Q: The target is a methyltransferase small domain-containing protein from Hyphomicrobiales.

Target sequence: MTVQVPQPVMEVLDRAIIDGSALQLTGQLDRKLYVETNKVLEAAGGKWNRKAKAHIFDGEALDAIEPILLTGEYARTKQDFGQFDSPEEVVGLVIQLARIEPGMSVLEPSAGIGNIAIAAERAGGKVVAVEIDTKRFSVLNADPKLEAIHANFLEWSDHARFDRVVMNPPFARQADVHHVNHAHRFLKSGGLLVAIMSASVMFRDNGLTREFRAFVERQGGTIERLPDHSFKASGTAVHTCIVAIPALTPTAHAI

Starting minibinder: MRLPNFEWYPEARRIQEKAREALRRIRRLYRETGDEEEIRRLIRLARKYRKAFRRELRRIAAAQ

A model of the two together, with the target as the first chain:
Amino acid sequence: MTVQVPQPVMEVLDRAIIDGSALQLTGQLDRKLYVETNKVLEAAGGKWNRKAKAHIFDGEALDAIEPILLTGEYARTKQDFGQFDSPEEVVGLVIQLARIEPGMSVLEPSAGIGNIAIAAERAGGKVVAVEIDTKRFSVLNADPKLEAIHANFLEWSDHARFDRVVMNPPFARQADVHHVNHAHRFLKSGGLLVAIMSASVMFRDNGLTREFRAFVERQGGTIERLPDHSFKASGTAVHTCIVAIPALTPTAHAI
Amino acid sequence: MRLPNFEWYPEARRIQEKAREALRRIRRLYRETGDEEEIRRLIRLARKYRKAFRRELRRIAAAQ
Repeated sequence: MTVQVPQPVMEVLDRAIIDGSALQLTGQLDRKLYVETNKVLEAAGGKWNRKAKAHIFDGEALDAIEPILLTGEYARTKQDFGQFDSPEEVVGLVIQLARIEPGMSVLEPSAGIGNIAIAAERAGGKVVAVEIDTKRFSVLNADPKLEAIHANFLEWSDHARFDRVVMNPPFARQADVHHVNHAHRFLKSGGLLVAIMSASVMFRDNGLTREFRAFVERQGGTIERLPDHSFKASGTAVHTCIVAIPALTPTAHAI
Repeated sequence: MRLPNFEWYPEARRIQEKAREALRRIRRLYRETGDEEEIRRLIRLARKYRKAFRRELRRIAAAQ
């Protein structure tokens, strides 16, 4: 879930000095403004350091804060893993674009309680669903039509390859990019990946994101912005895009 | 290094304001589902000014 950063807080963040792993606030902040600004910085992974008189991040501070600077939005808590159950409208769009045919093998890497996986199975897919959360996995595993795997998808590997990958991964800290990059490797030649991703992938200007956009282009894929209210039924406004990435068939070029 | 109060230095103030202006335009275009190429151009511009701002602050600090 993301929320709008208050305008006064954005003005503070816009003038902050960012150097390496450190972010230093500037100017005079009243207590209320300081507290609100700290909430945003802590949600991005910053930790106040008295010796440095700055918020320190695990890596480059700009990488951590830039999504907020560019969008004016942030994930409100560290306990928010950026995962939401996919609303029906989003599930329908993913399945429509995936073009699942009866008998196809389908992977859903971060299945949650299985809204996409169930829709893929109804379209005739033979679905493997991966879920890291124990409670959500238990819901998936109760469905006899799905093959549920309890694992961290980013550490999961298998020899099986799939006709389709369908996914709505977590967004925080570019986990969506990492999940999609990993998941694409499980496609058969001629297969197709369809993912819901943060709209920030369309414009974020770091190495990882530029490489991701170039990868999508090389595979002949697409990135399309979704309407801002696509997740409104969940009670939050989220800026998303839908990404379709083929797995090119190398033998087609050899002919 | 302790960075100076940039409000006393007109060039540092000007450079930072350019970066802030670019960020505000980016956020407006983002909300309006604006031109992604223009957003990417503005990101590069904001980064350029942010880098120039840090360089200017370091020059001022070194002169003290």

A: All structures and outcomes here are computed predictions rather than laboratory measurements.

Q: What happens on changing the binder's arginine 54 to lysine, in its second helix?

A: Predicted affinity rises, and this mutant becomes the baseline. Arginine only grazes the target's Ile18 and Asp19, whereas lysine forms a salt bridge with Asp19. The shorter side chain probably places its positive charge better.

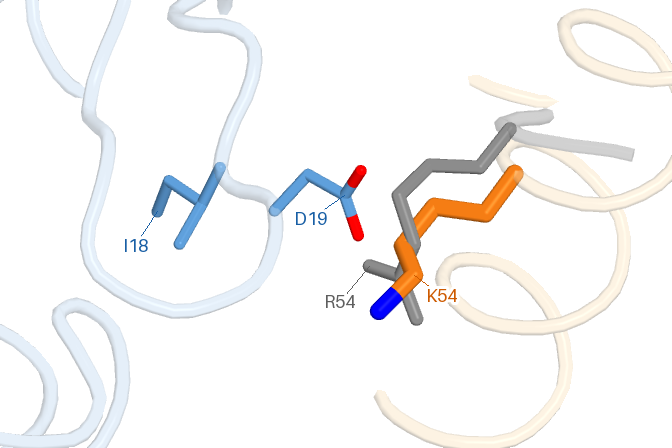
Arginine 54 (gray) to lysine (orange), with target Ile18 and Asp19 in blue. These views use one predicted model apiece and draw its polar contacts as dashes; some don't hold up in repeat predictions, and the text doesn't count them.

Q: What about glutamine 16 to phenylalanine in the first helix, with glutamate 37 to arginine in the second?

A: The pair ranks far lower, with no reliable binding arrangement. Gln16 hydrogen-bonds to the backbone of target Arg15, which a phenylalanine side chain cannot do. Glu37 has no steady target partner, but either change could be responsible.

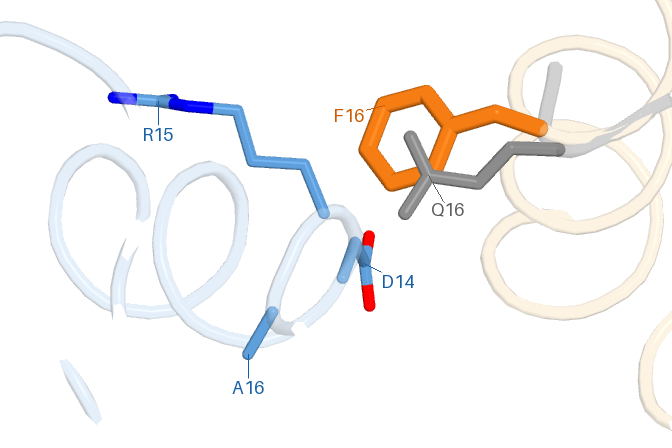
Glutamine 16 to phenylalanine, overlaid on the baseline pose beside target Asp14, Arg15 and Ala16.

Q: And arginine 40 to tryptophan, in the second helix?

A: This is predicted to be severely damaging. Arg40 hydrogen-bonds to the target's Met202 backbone and rests against Phe203. With tryptophan the binder's placement becomes uncertain, perhaps because the rigid ring is too bulky here.

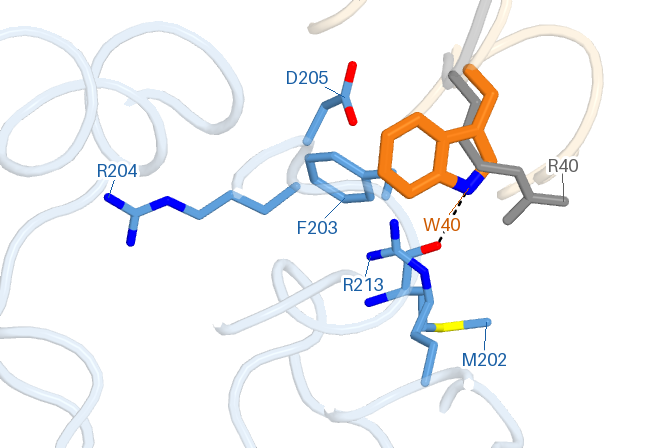
Arginine 40 to tryptophan, near target Met202, Phe203 and Arg213.

Q: How does leucine 3 to proline fare, in the opening loop?

A: It ranks much worse. Leu3 makes a hydrophobic contact with Ile17 on a target strand, and the mutant has no dependable pose. Proline may remove that packing or bend the loop unfavorably.

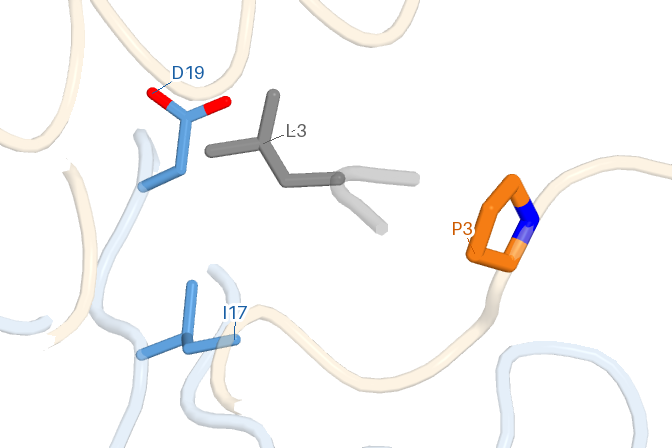
Leucine 3 to proline, overlaid on the baseline pose beside target Ile17 and Asp19.

Q: What does arginine 27 to histidine do, in the first helix?

A: Predicted affinity falls sharply. Arg27 lies against target Met10, Leu70 and Thr71, forms a salt bridge with Asp14 and hydrogen-bonds to the Leu69 backbone. Histidine, shorter and mostly neutral, probably cannot do all this, and no convincing complex emerges.

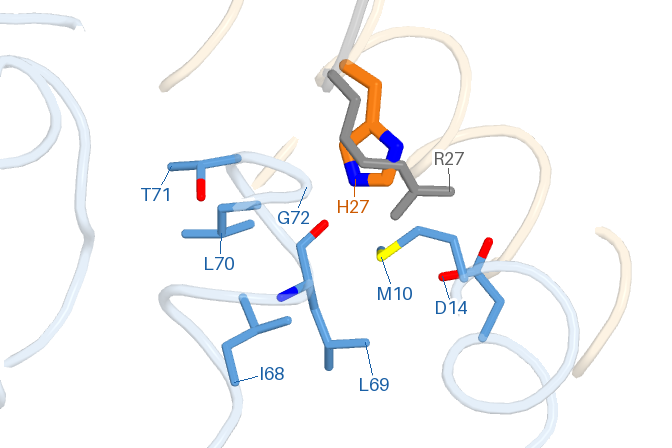
Arginine 27 to histidine, overlaid on the baseline pose among target Met10, Asp14 and Leu69.

Q: And leucine 57 to phenylalanine, late in the second helix?

A: It comes out behind in the prediction. Both side chains touch target Ile17, and binder Leu23 even gains contact with target Asp14, so the contacts leave the loss unexplained.

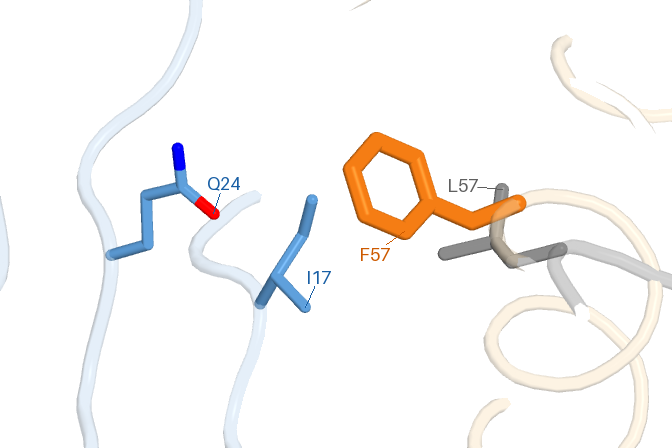
Leucine 57 to phenylalanine, beside target Ile17 and Gln24.

Q: What about arginine 27 to valine?

A: The mutant ranks far lower and cannot be placed with confidence. A small hydrocarbon has neither the charge to pair with target Asp14 nor a donor for the Leu69 backbone, which plausibly explains the drop.

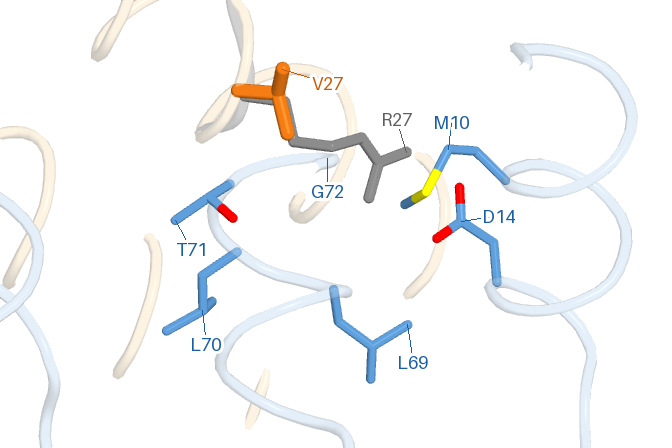
Arginine 27 to valine, overlaid on the baseline pose near target Asp14, Leu69 and Leu70.

Q: How about arginine 20 to glutamate, in the first helix?

A: The change is predicted to be very damaging. Arg20 forms a salt bridge with target Glu11 and lies against Asp14 and Arg15. Glutamate yields no trustworthy pose, possibly because the two target acids repel it.

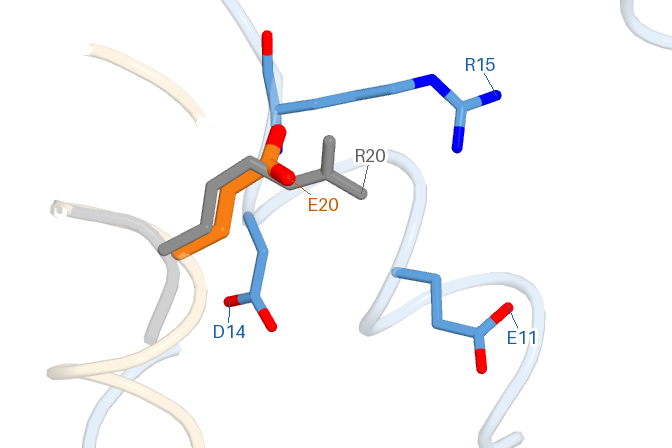
Arginine 20 to glutamate, facing target Glu11, Asp14 and Arg15.

Q: And arginine 20 to valine?

A: This ranks higher and joins Lys54 in the baseline. Valine gives up the salt bridge but still packs against target Asp14 and Arg15, probably relieving repulsion from the latter. Binder Glu17 now pairs with that arginine. Binder Met1 and Leu23 gain contacts with target Gln24 and Asp14 respectively, while binder Phe6 loses target Thr26.

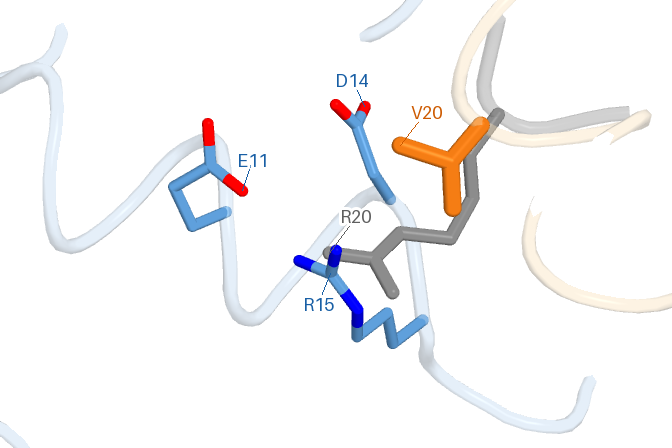
Arginine 20 to valine, facing target Glu11, Asp14 and Arg15.

Q: What follows from phenylalanine 53 to tyrosine, in the second helix?

A: Predicted affinity falls. Phenylalanine sits against target Ile17, while tyrosine hardly reaches it; the added hydroxyl may suit this hydrophobic spot poorly. Binder Arg2 also comes near the similarly charged target Lys53.

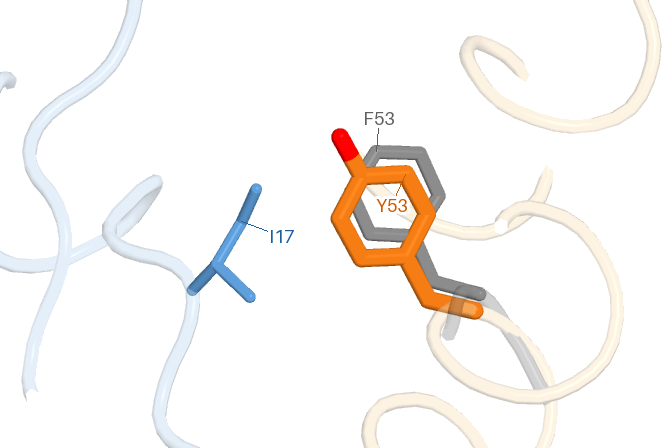
Phenylalanine 53 to tyrosine, beside target Ile17.

Q: What about arginine 27 to tyrosine together with lysine 54 to arginine?

A: They come out far behind in the prediction, without a credible pose. Tyrosine cannot keep the salt bridge to target Asp14. Also gone is Lys54, which engages target Ile17, Asp19 and the Ile18 backbone. Earlier mutants suggest that both changes contribute.

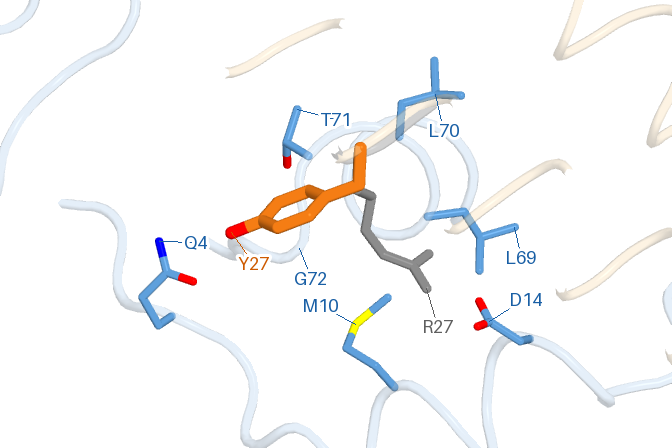
Arginine 27 to tyrosine, overlaid on the baseline pose near target Met10, Asp14 and Leu70.

Q: And glutamine 16 to phenylalanine with valine 20 to glutamate?

A: This combination ranks much worse, and its binding geometry is uncertain. It removes the side chain that hydrogen-bonds to target Arg15 and puts an acid near target Asp14. Glutamate 20 may be enough, given its earlier result, while phenylalanine's share is unknown.

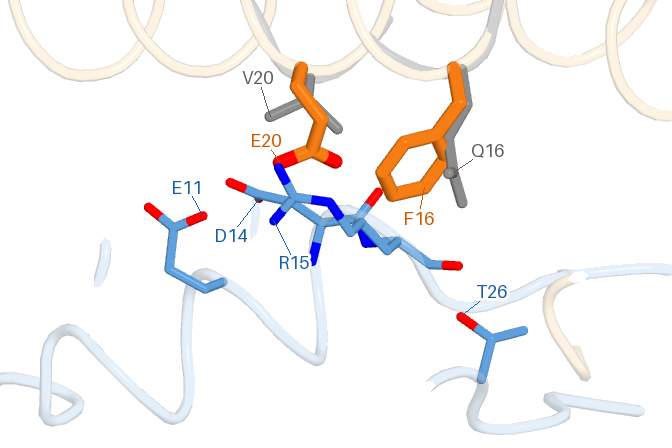
Glutamine 16 to phenylalanine and valine 20 to glutamate, overlaid on the baseline pose near target Glu11, Asp14 and Arg15.

Q: How do tryptophan 8 to aspartate and threonine 33 to glycine fare, both in loops?

A: Together they are predicted to be advantageous, and both enter the baseline. Position 8 has no steady target contact before or after, and glycine only brushes target Arg225, against which threonine packs. Binder Arg47 no longer sits near the positive target Arg210, but the contacts give no clear explanation, and neither change can be credited alone.

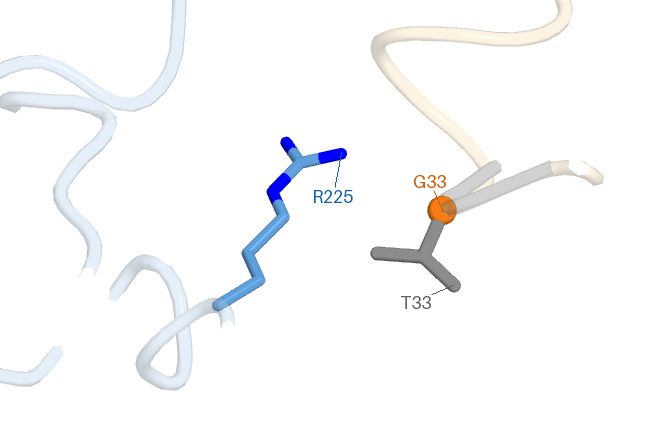
Threonine 33 to glycine, beside target Arg225.

Q: What does arginine 24 to asparagine do, in the first helix?

A: Predicted affinity falls steeply. The salt bridge to target Glu11 disappears, and asparagine merely skims Asp14. Other contacts shift too, with binder Val20 leaving target Arg15 and the opening loop leaving target Gln24. With valine at position 20, Arg24 may matter as the remaining partner for Glu11.

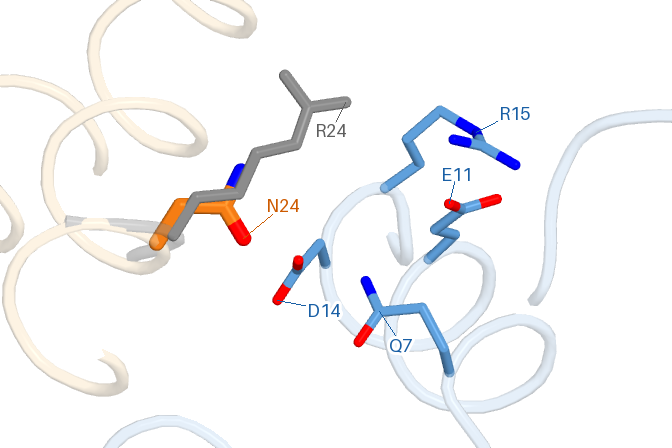
Arginine 24 to asparagine, near target Glu11, Asp14 and Arg15.

Q: And arginine 47 to tryptophan, in the second helix?

A: It ranks lower. Arginine forms a salt bridge with target Glu66 and hydrogen-bonds to the Asp205 backbone. Tryptophan instead lies against Leu62, Glu66 and Leu70, packing that apparently cannot replace those polar bonds. Binder Lys54 also loses its hydrogen bond to target Ile18.

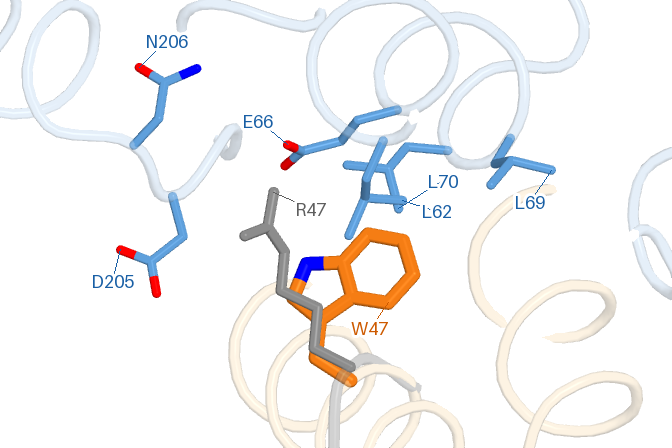
Arginine 47 to tryptophan, among target Leu62, Glu66, Leu70 and Asp205.

Q: What about arginine 40 to lysine?

A: It is predicted to be tolerated, ranking about level, so the baseline keeps arginine. Lysine loses the contacts with target Met202 and Phe203 and stays near Arg213. Those contacts therefore seem dispensable, and tryptophan's problem here is more likely bulk or lost charge.

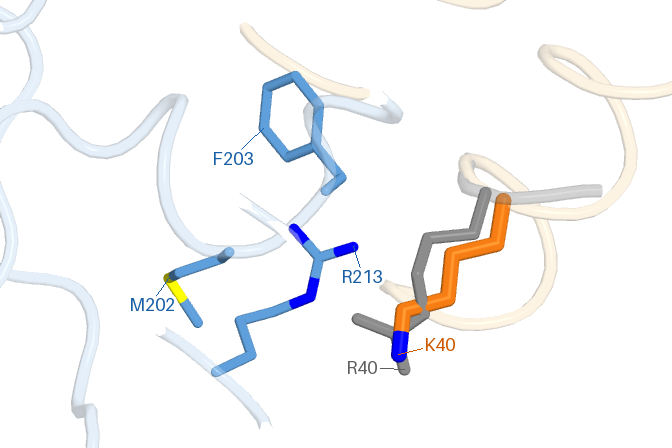
Arginine 40 to lysine, near target Met202, Phe203 and Arg213.

Q: How does glutamate 36 to phenylalanine fare, early in the second helix?

A: The mutant ranks worse. Glutamate touches target Met202, and phenylalanine adds Phe203 and Arg225. The extra packing does not explain the decline, though losing a negative charge near Arg225 might.

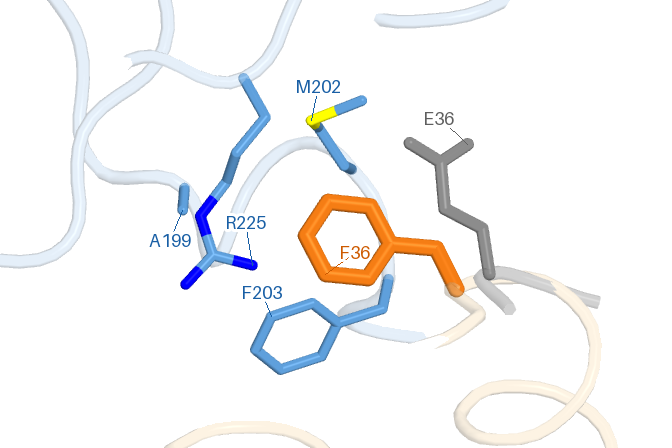
Glutamate 36 to phenylalanine, among target Met202, Phe203 and Arg225.

Q: And arginine 47 to glutamate with leucine 57 to valine?

A: These are predicted to be strongly damaging, leaving no well-defined complex. Glutamate would face the target's acidic Glu66 and Asp205, and valine may fall short of Ile17. Their effects cannot be separated.

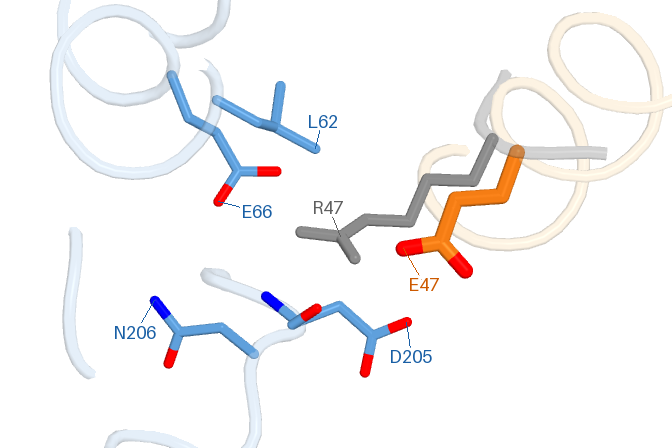
Arginine 47 to glutamate, overlaid on the baseline pose near target Glu66 and Asp205.

Q: Which design ranks highest overall?

A: The one carrying Asp8, Val20, Gly33 and Lys54. It ranks far better than the start, and its interface is predicted with confidence.

Its sequence: MRLPNFEDYPEARRIQEKAVEALRRIRRLYREGGDEEEIRRLIRLARKYRKAFKRELRRIAAAQ

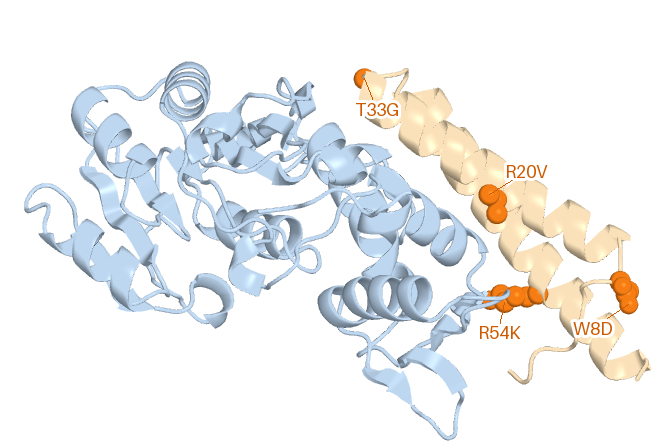
The final complex, with the target pale blue, the binder pale orange and the changed side chains as orange spheres.

Q: What does this target want from a binder?

A: The predictions favor long, positive side chains facing its acids: binder Arg24 at target Glu11, Arg27 at Asp14, Arg47 at Glu66 and Lys54 at Asp19. Binder position 20, beside both Asp14 and Arg15 of the target, does best with small, neutral valine, while position 40 accepts arginine or lysine.

They also favor keeping binder Leu3, Phe53 and Leu57 around target Ile17. Binder Ile26, Tyr30, Ile39 and Ile43 cover the target's Leu70 and Phe203 patch, though no mutant tests them.

On the binder, they argue against an acid at 20 and probably 47, proline at 3, tyrosine at 53, and replacing arginine at 24 or 27. Aromatic rings at 36, 40, 47 or 57 lower predicted affinity, even where they add contacts.